The target is an SHSP domain-containing protein from the Closterium peracerosum-strigosum-littorale complex, possibly a single domain of it: MALVDILETPSDYVFRVDVPGFHGKDLKVRVDPETLVIAIKGERRQKKSANERLIWRERVHGSFTREFQLPSDADVEHATAACVDGILTVSVKKLPQPEPKVIDVKVKSRL

The starting binder is a 66-residue minibinder: SRSLLEFQAFYEVQRLKALKEEGASEEEIEEVKNKIKELLREVGLPKYEKKVEKYLKKNGIDFKVD

Modelled complex:
Amino acid sequence: MALVDILETPSDYVFRVDVPGFHGKDLKVRVDPETLVIAIKGERRQKKSANERLIWRERVHGSFTREFQLPSDADVEHATAACVDGILTVSVKKLPQPEPKVIDVKVKSRL
Amino acid sequence: SRSLLEFQAFYEVQRLKALKEEGASEEEIEEVKNKIKELLREVGLPKYEKKVEKYLKKNGIDFKVD
């Protein structure tokens, strides 16, 4: 299972995913607008050497999938993903928030 | 904040999926369903509630806020 931090900035929701040993081509990020679910998937490729016999396995191995439902104001059409130094960073923009309207009511004191 | 409540509801949604996969009791499943409903009612966005319901249905889980 891949470890994830979720962060919020004024303009974005950010997911930082530990993906040691993954290349960007092995990573897939998809957003389903019907559910607002972001799915982060990785296929871990294992290099095989004829000289190696596995004696003890403790490193994270195998493929993974993580799913998160985005908040209602997530802009699913404006998302980016980058993998640098074993960290996948996915940023999803927030939709613009409408400003509250303030209506000044004129107070009449004479005819 | 609303986004915090939405992420909290999502955490319980994932817990519900795990409990179903593990064969948890109907009582434990119903408790988590009720927690999700409480959070979504506090969010108060009917369109968002429908997205959660659709996600759970796609995962084979009957769930309605109302």

The site combines strands and loops. The binder's first helix lies against target Ile6, Glu8, Tyr13 and Phe15, and its third helix meets the target segment from Asp32 to Val37. Both helices reach the target stretch from Glu67 to Ser72.

All structures and effects described here are computed predictions, evaluated at the interface rather than measured. Each design is made from, and compared with, the best one so far, called the baseline.

## Design 1: Y55D

Binder Tyr55, in the third helix, rests against target Thr35, Val37 and Glu67 and hydrogen-bonds to Glu67. With Y55D, predicted affinity is far lower, and no reliable binding arrangement emerges. Aspartate removes the ring and probably brings an unfavorable negative charge toward Glu67.

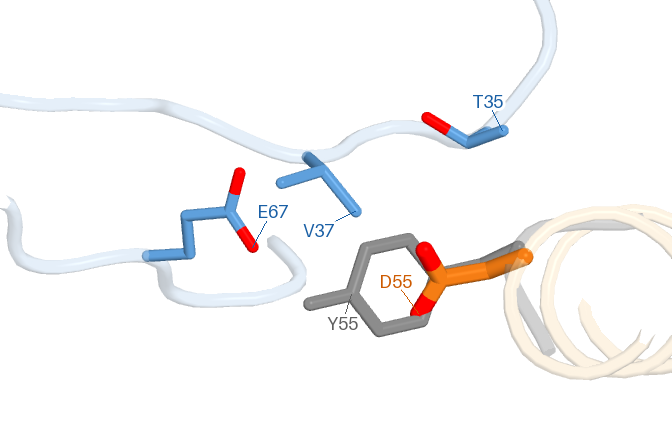
Y55D is overlaid on the baseline pose, with the old side chain gray, the new one orange, and target Thr35, Val37 and Glu67 blue. Only one of the repeated predictions is pictured each time, with dashes for its possible hydrogen bonds; the text follows the consensus of the predictions, so the two can differ.

## Design 2: K51M/Y55K

K51M/Y55K replaces the same tyrosine along with binder Lys51, which touches target Thr35 and Leu36 and hydrogen-bonds to the Pro33 backbone. The predicted effect is strongly negative, leaving the binder's placement uncertain. Methionine cannot donate that bond and lysine has no ring, so either edit could be responsible.

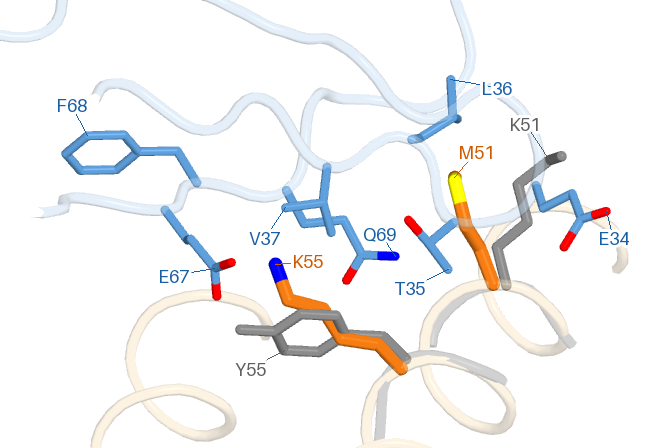
K51M/Y55K is overlaid on the baseline pose near target Thr35, Leu36, Val37 and Glu67.

## Design 3: Y48F

Binder Tyr48, in the third helix, sits among target Leu36, Gln69, Pro71 and Ser72 and hydrogen-bonds to the Leu70 backbone. Y48F is predicted to bind much more weakly, without a dependable pose. Since only the hydroxyl is removed, the backbone bond appears important.

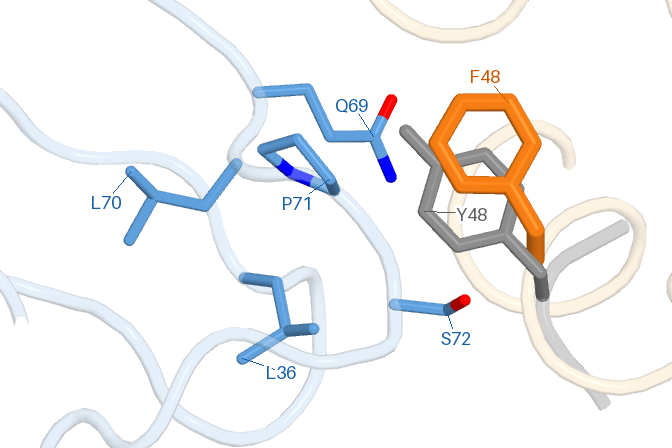
Y48F is shown with target Leu36 and Gln69 through Ser72.

## Design 4: K58E

K58E reverses the charge of a third-helix lysine that touches target Thr35 and forms salt bridges with Asp32 and Glu34. Predicted affinity is much lower, and the complex cannot be modelled with confidence. Repulsion likely replaces attraction at this acidic patch.

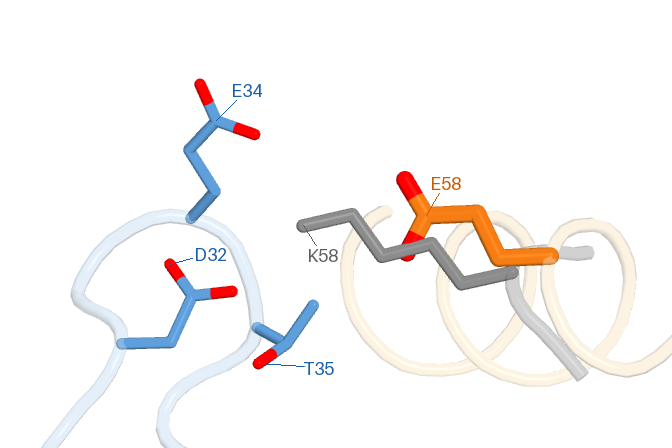
K58E is overlaid on the baseline pose beside target Asp32, Glu34 and Thr35.

## Design 5: Y55F

Y55F keeps the ring of binder Tyr55 and removes the hydroxyl that bonds to target Glu67. The predicted effect is strongly negative, and no convincing pose remains. An aromatic ring without a polar group seems insufficient here.

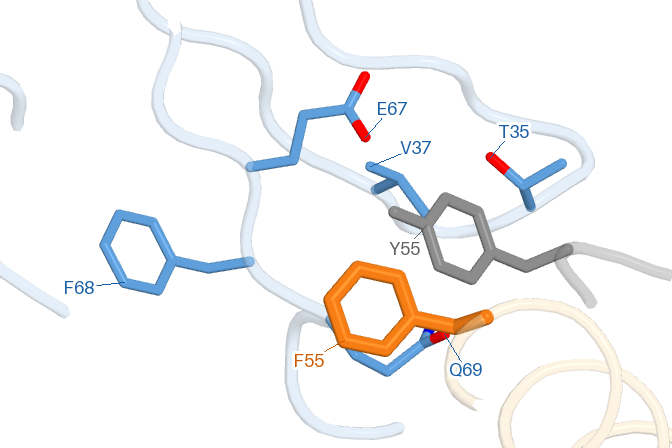
Y55F appears beside target Thr35, Val37 and Glu67.

## Design 6: F10H/K58N

Binder Phe10, in the first helix, covers target Glu67, Phe68 and Gln69, while binder Lys58 pairs with target Asp32 and Glu34. F10H/K58N is predicted to bind far more weakly, with its position unresolved. Losing the lysine's charge is a plausible cause, consistent with K58E, but the histidine may contribute.

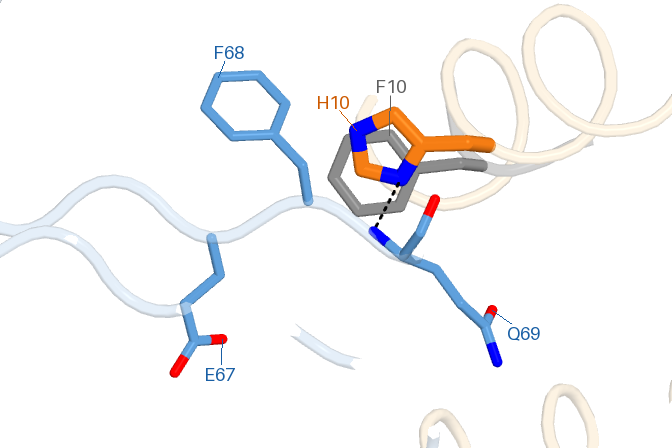
The F10H edit is shown with target Glu67, Phe68 and Gln69.

## Design 7: F7I/F10M

F7I/F10M replaces both binder Phe10 and its first-helix neighbor Phe7, which contacts target Ile6, Tyr13, Phe15 and Pro71. Predicted affinity is lower.

Ile7 touches target Glu8 and Tyr13, and Met10 reaches target Ile6 and Gln69. Binder Gln14 gains a hydrogen bond to the target's Glu67 backbone, but binder Ser3 loses its packing and binder Glu6 approaches the like-charged target Asp73. Poorer coverage around Pro71 may explain the decline, though the edits cannot be separated.

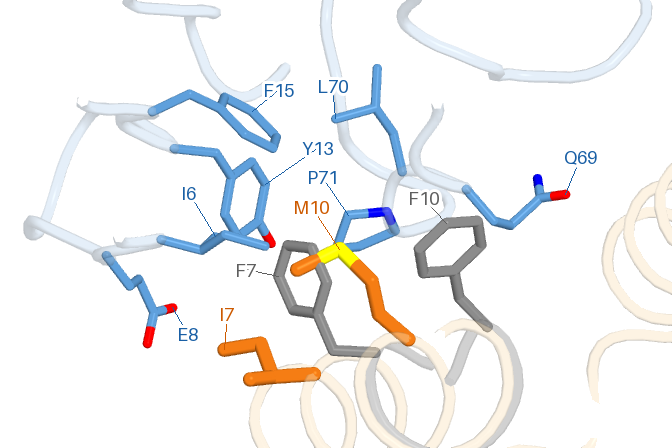
F7I/F10M is shown among target Ile6, Glu8, Tyr13, Phe15, Gln69 and Pro71.

## Design 8: Y55H

Y55H puts a smaller, polar ring where binder Tyr55 meets target Thr35, Val37 and Glu67. The predicted effect is negative, though less severe than with aspartate or phenylalanine. His55 still touches Thr35 and Val37 but loses Glu67. A polar ring may partly substitute for tyrosine while being too short to make its hydrogen bond.

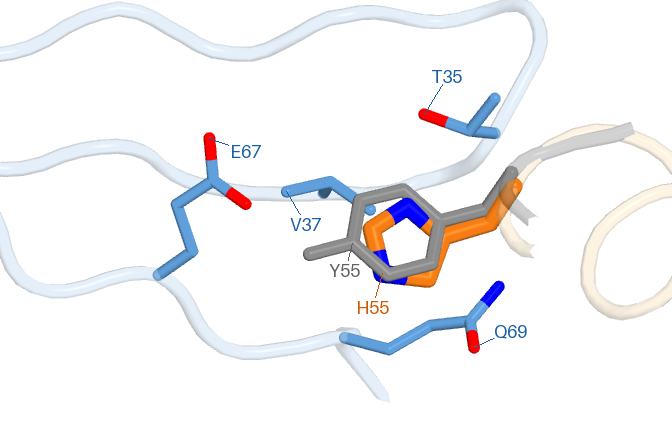
Y55H appears with target Thr35, Val37, Glu67 and Gln69.

## Design 9: E6R/Y55Q

Binder Glu6, in the first helix, lies against target Pro71 and Ser72 and hydrogen-bonds to the serine's backbone and side chain. E6R/Y55Q changes it together with Tyr55. Predicted affinity is far lower, and the model gives no trustworthy placement. Arginine cannot accept hydrogen bonds as glutamate does, and glutamine lacks tyrosine's ring, so both may be costly.

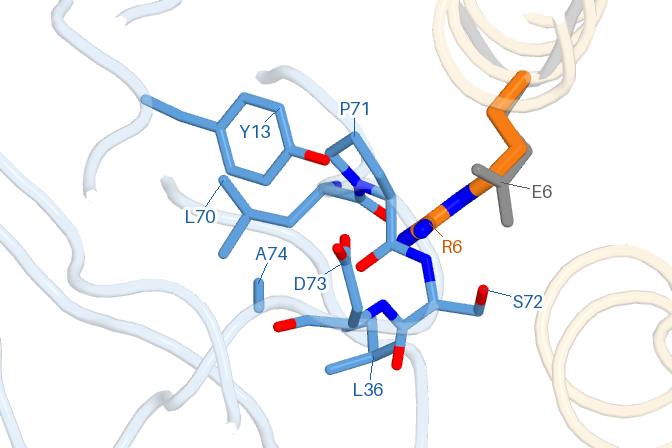
The E6R edit is overlaid on the baseline pose near target Pro71, Ser72 and Asp73.

## Design 10: R2L/Q14H

In the first helix, binder Arg2 only grazes target Ser72, and binder Gln14 makes similarly faint contact with target Glu67. R2L/Q14H has a strongly negative predicted effect and yields no reliable complex. Such light contacts do not explain so large a loss.

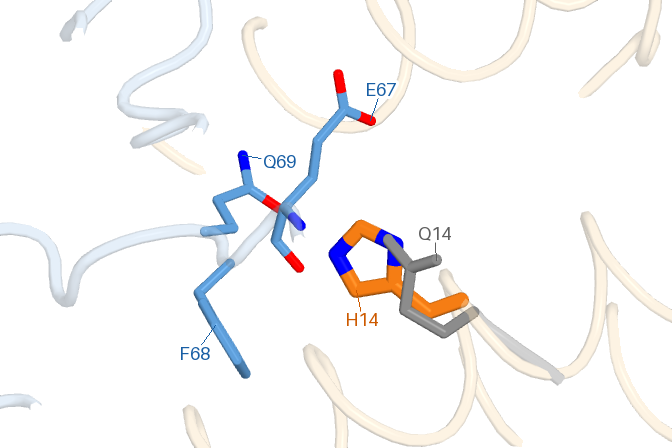
The Q14H edit is overlaid on the baseline pose beside target Glu67, Phe68 and Gln69.

## Design 11: R2Q/F10H

R2Q/F10H alters binder Arg2, at the fringe near target Ser72, and binder Phe10, over target Glu67 to Gln69. This design is predicted to bind much more weakly, and its pose is uncertain. Both designs containing His10 fare poorly, which hints that histidine is unsuitable, but neither tests it alone.

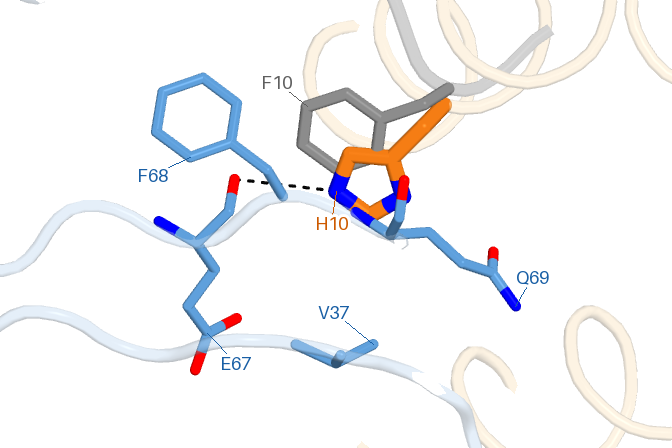
The F10H edit appears with target Val37, Glu67, Phe68 and Gln69.

## Design 12: K54F

Binder Lys54, in the third helix, runs alongside target Glu34 and Thr35. With K54F, predicted affinity is much lower and no clear binding mode emerges. A nonpolar ring probably suits this acidic loop less well than a flexible, positive side chain.

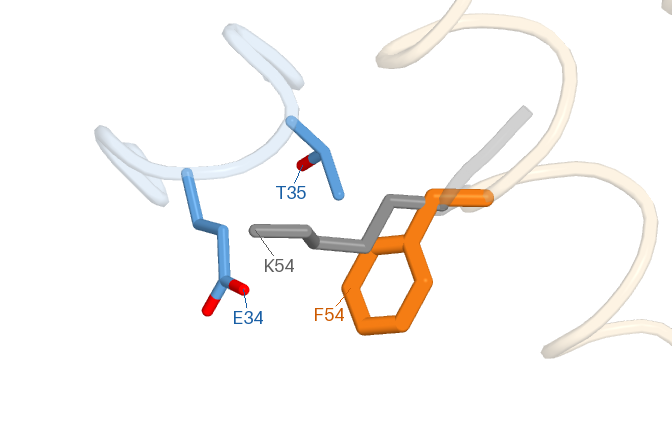
K54F is shown beside target Glu34 and Thr35.

## Design 13: F10A

F10A trims binder Phe10, which spans target Glu67, Phe68 and Gln69, to a methyl side chain. The predicted effect is positive, and this design becomes the baseline.

Ala10 touches only Gln69, but binder Gln14 now hydrogen-bonds to the target's Glu67 backbone, and binder Val52 meets Gln69. Removing the ring may let the surrounding residues settle against the strand, outweighing the lost packing.

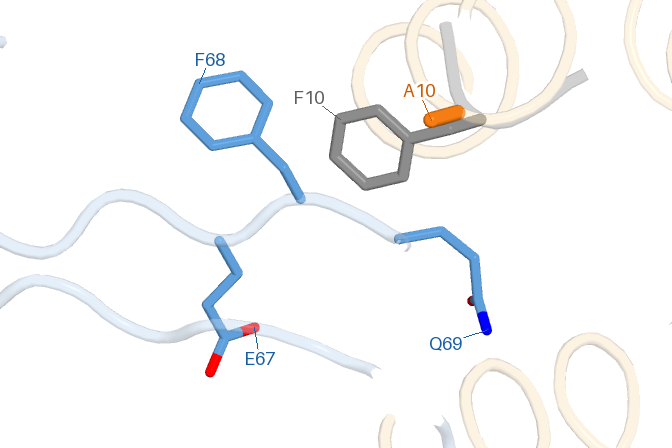
F10A is shown with target Glu67, Phe68 and Gln69.

## Design 14: Q14N/Y48W

With Ala10 in place, Q14N/Y48W changes binder Gln14 and Tyr48, which hydrogen-bond to the backbones of target Glu67 and Leu70, respectively. The design is predicted to bind more tightly, and both edits join F10A in the baseline.

Asn14 keeps its backbone bond while shedding the packing against Glu67. Trp48 loses target Leu36 but retains Gln69, Pro71, Ser72 and the Leu70 bond, and binder Lys51 gains a bond to the target's Glu34 backbone. The indole NH plausibly supplies the donor that phenylalanine lacks, although neither edit can be credited alone.

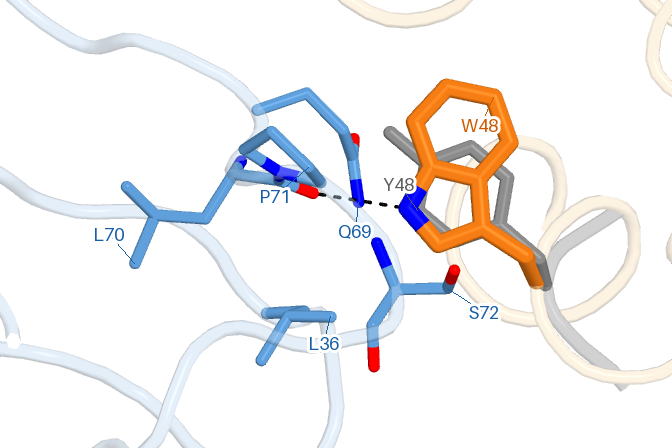
The Y48W edit appears with target Leu36 and Gln69 through Ser72.

## Design 15: E6D

E6D shortens binder Glu6, which touches target Pro71 and bonds to both the backbone and side chain of Ser72. Predicted affinity is far lower than the baseline's.

Asp6 keeps the side-chain bond, loses the backbone bond and sits near the negative target Asp73. Binder Asn14 and Lys51 also lose their bonds to target Glu67 and Glu34. Reach evidently matters here, since the charge is unchanged.

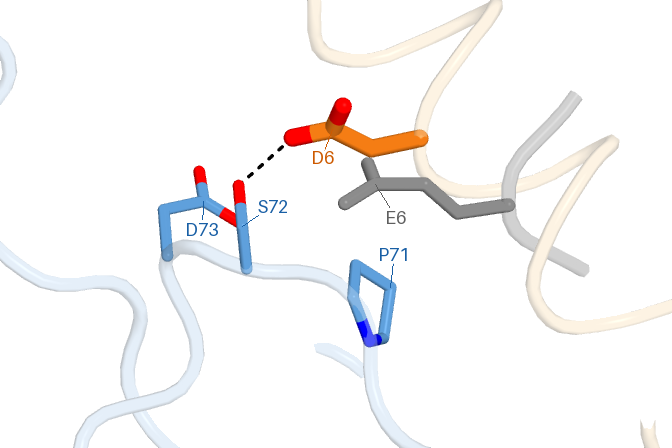
E6D is shown beside target Pro71, Ser72 and Asp73.

## Design 16: F7Y/A10G

In the baseline, binder Phe7 contacts target Ile6, Tyr13 and Pro71, and binder Ala10 touches target Gln69. The predicted effect of F7Y/A10G is strongly negative.

Tyr7 retains only Ile6, Gly10 scarcely reaches Gln69, and binder Lys51 and Lys54 lose their polar interactions with target Glu34. The added hydroxyl may fit this largely nonpolar patch poorly, and glycine may loosen the helix, but their shares are unknown.

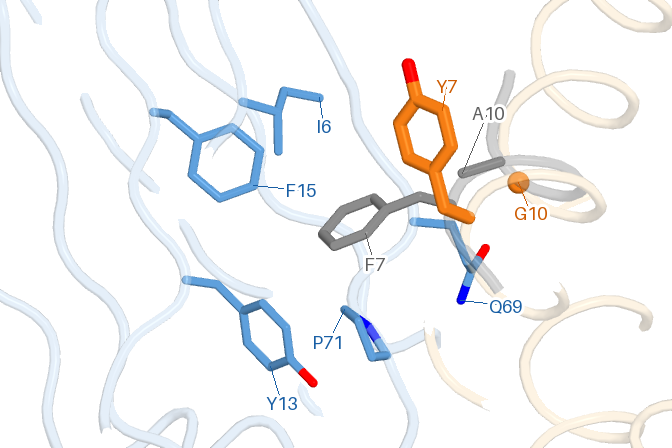
F7Y/A10G appears with target Ile6, Tyr13, Phe15, Gln69 and Pro71.

## What the target favors

The best design overall is design 14, carrying F10A/Q14N/Y48W, with a confidently modelled interface and far higher predicted affinity than the starting binder: SRSLLEFQAAYEVNRLKALKEEGASEEEIEEVKNKIKELLREVGLPKWEKKVEKYLKKNGIDFKVD

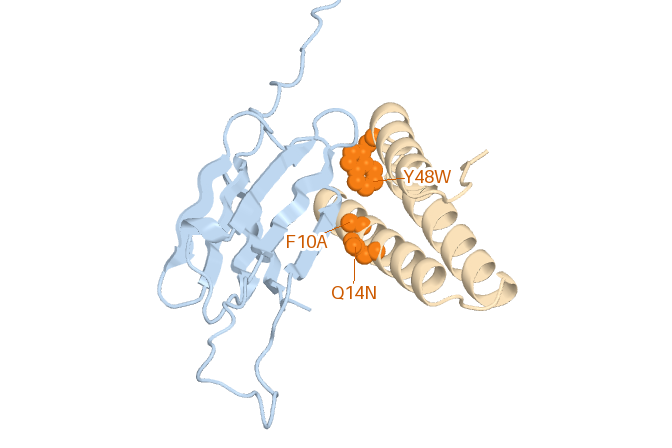
The whole final complex shows the target in pale blue, the binder in pale orange and the F10A/Q14N/Y48W side chains as orange spheres.

The predictions favor a binder that hydrogen-bonds to the target backbone between Glu67 and Ser72. In the best design, binder Glu6 reaches Ser72, Asn14 reaches Glu67, and Trp48, an aromatic residue with a donor, reaches Leu70. A small alanine at binder position 10 appears to leave room for this fit, while binder Phe7 covers target Ile6, Tyr13 and Pro71.

Binder position 55 favors tyrosine, whose ring meets target Thr35 and Val37 and whose hydroxyl bonds to Glu67. Binder lysines 51, 54 and 58 complement the acidic region around target Asp32 and Glu34. Binder Ser3 and Lys17 also pair with target Glu8 and Glu67, though no edit tests them.

The predictions argue against removing the hydrogen-bond donors at binder positions 48 and 55, shortening Glu6, making position 58 acidic or placing a nonpolar ring at 54. Replacing binder Arg2, Phe7 or Lys51, or putting histidine or glycine at position 10, also looks unfavorable, but that evidence comes only from paired edits.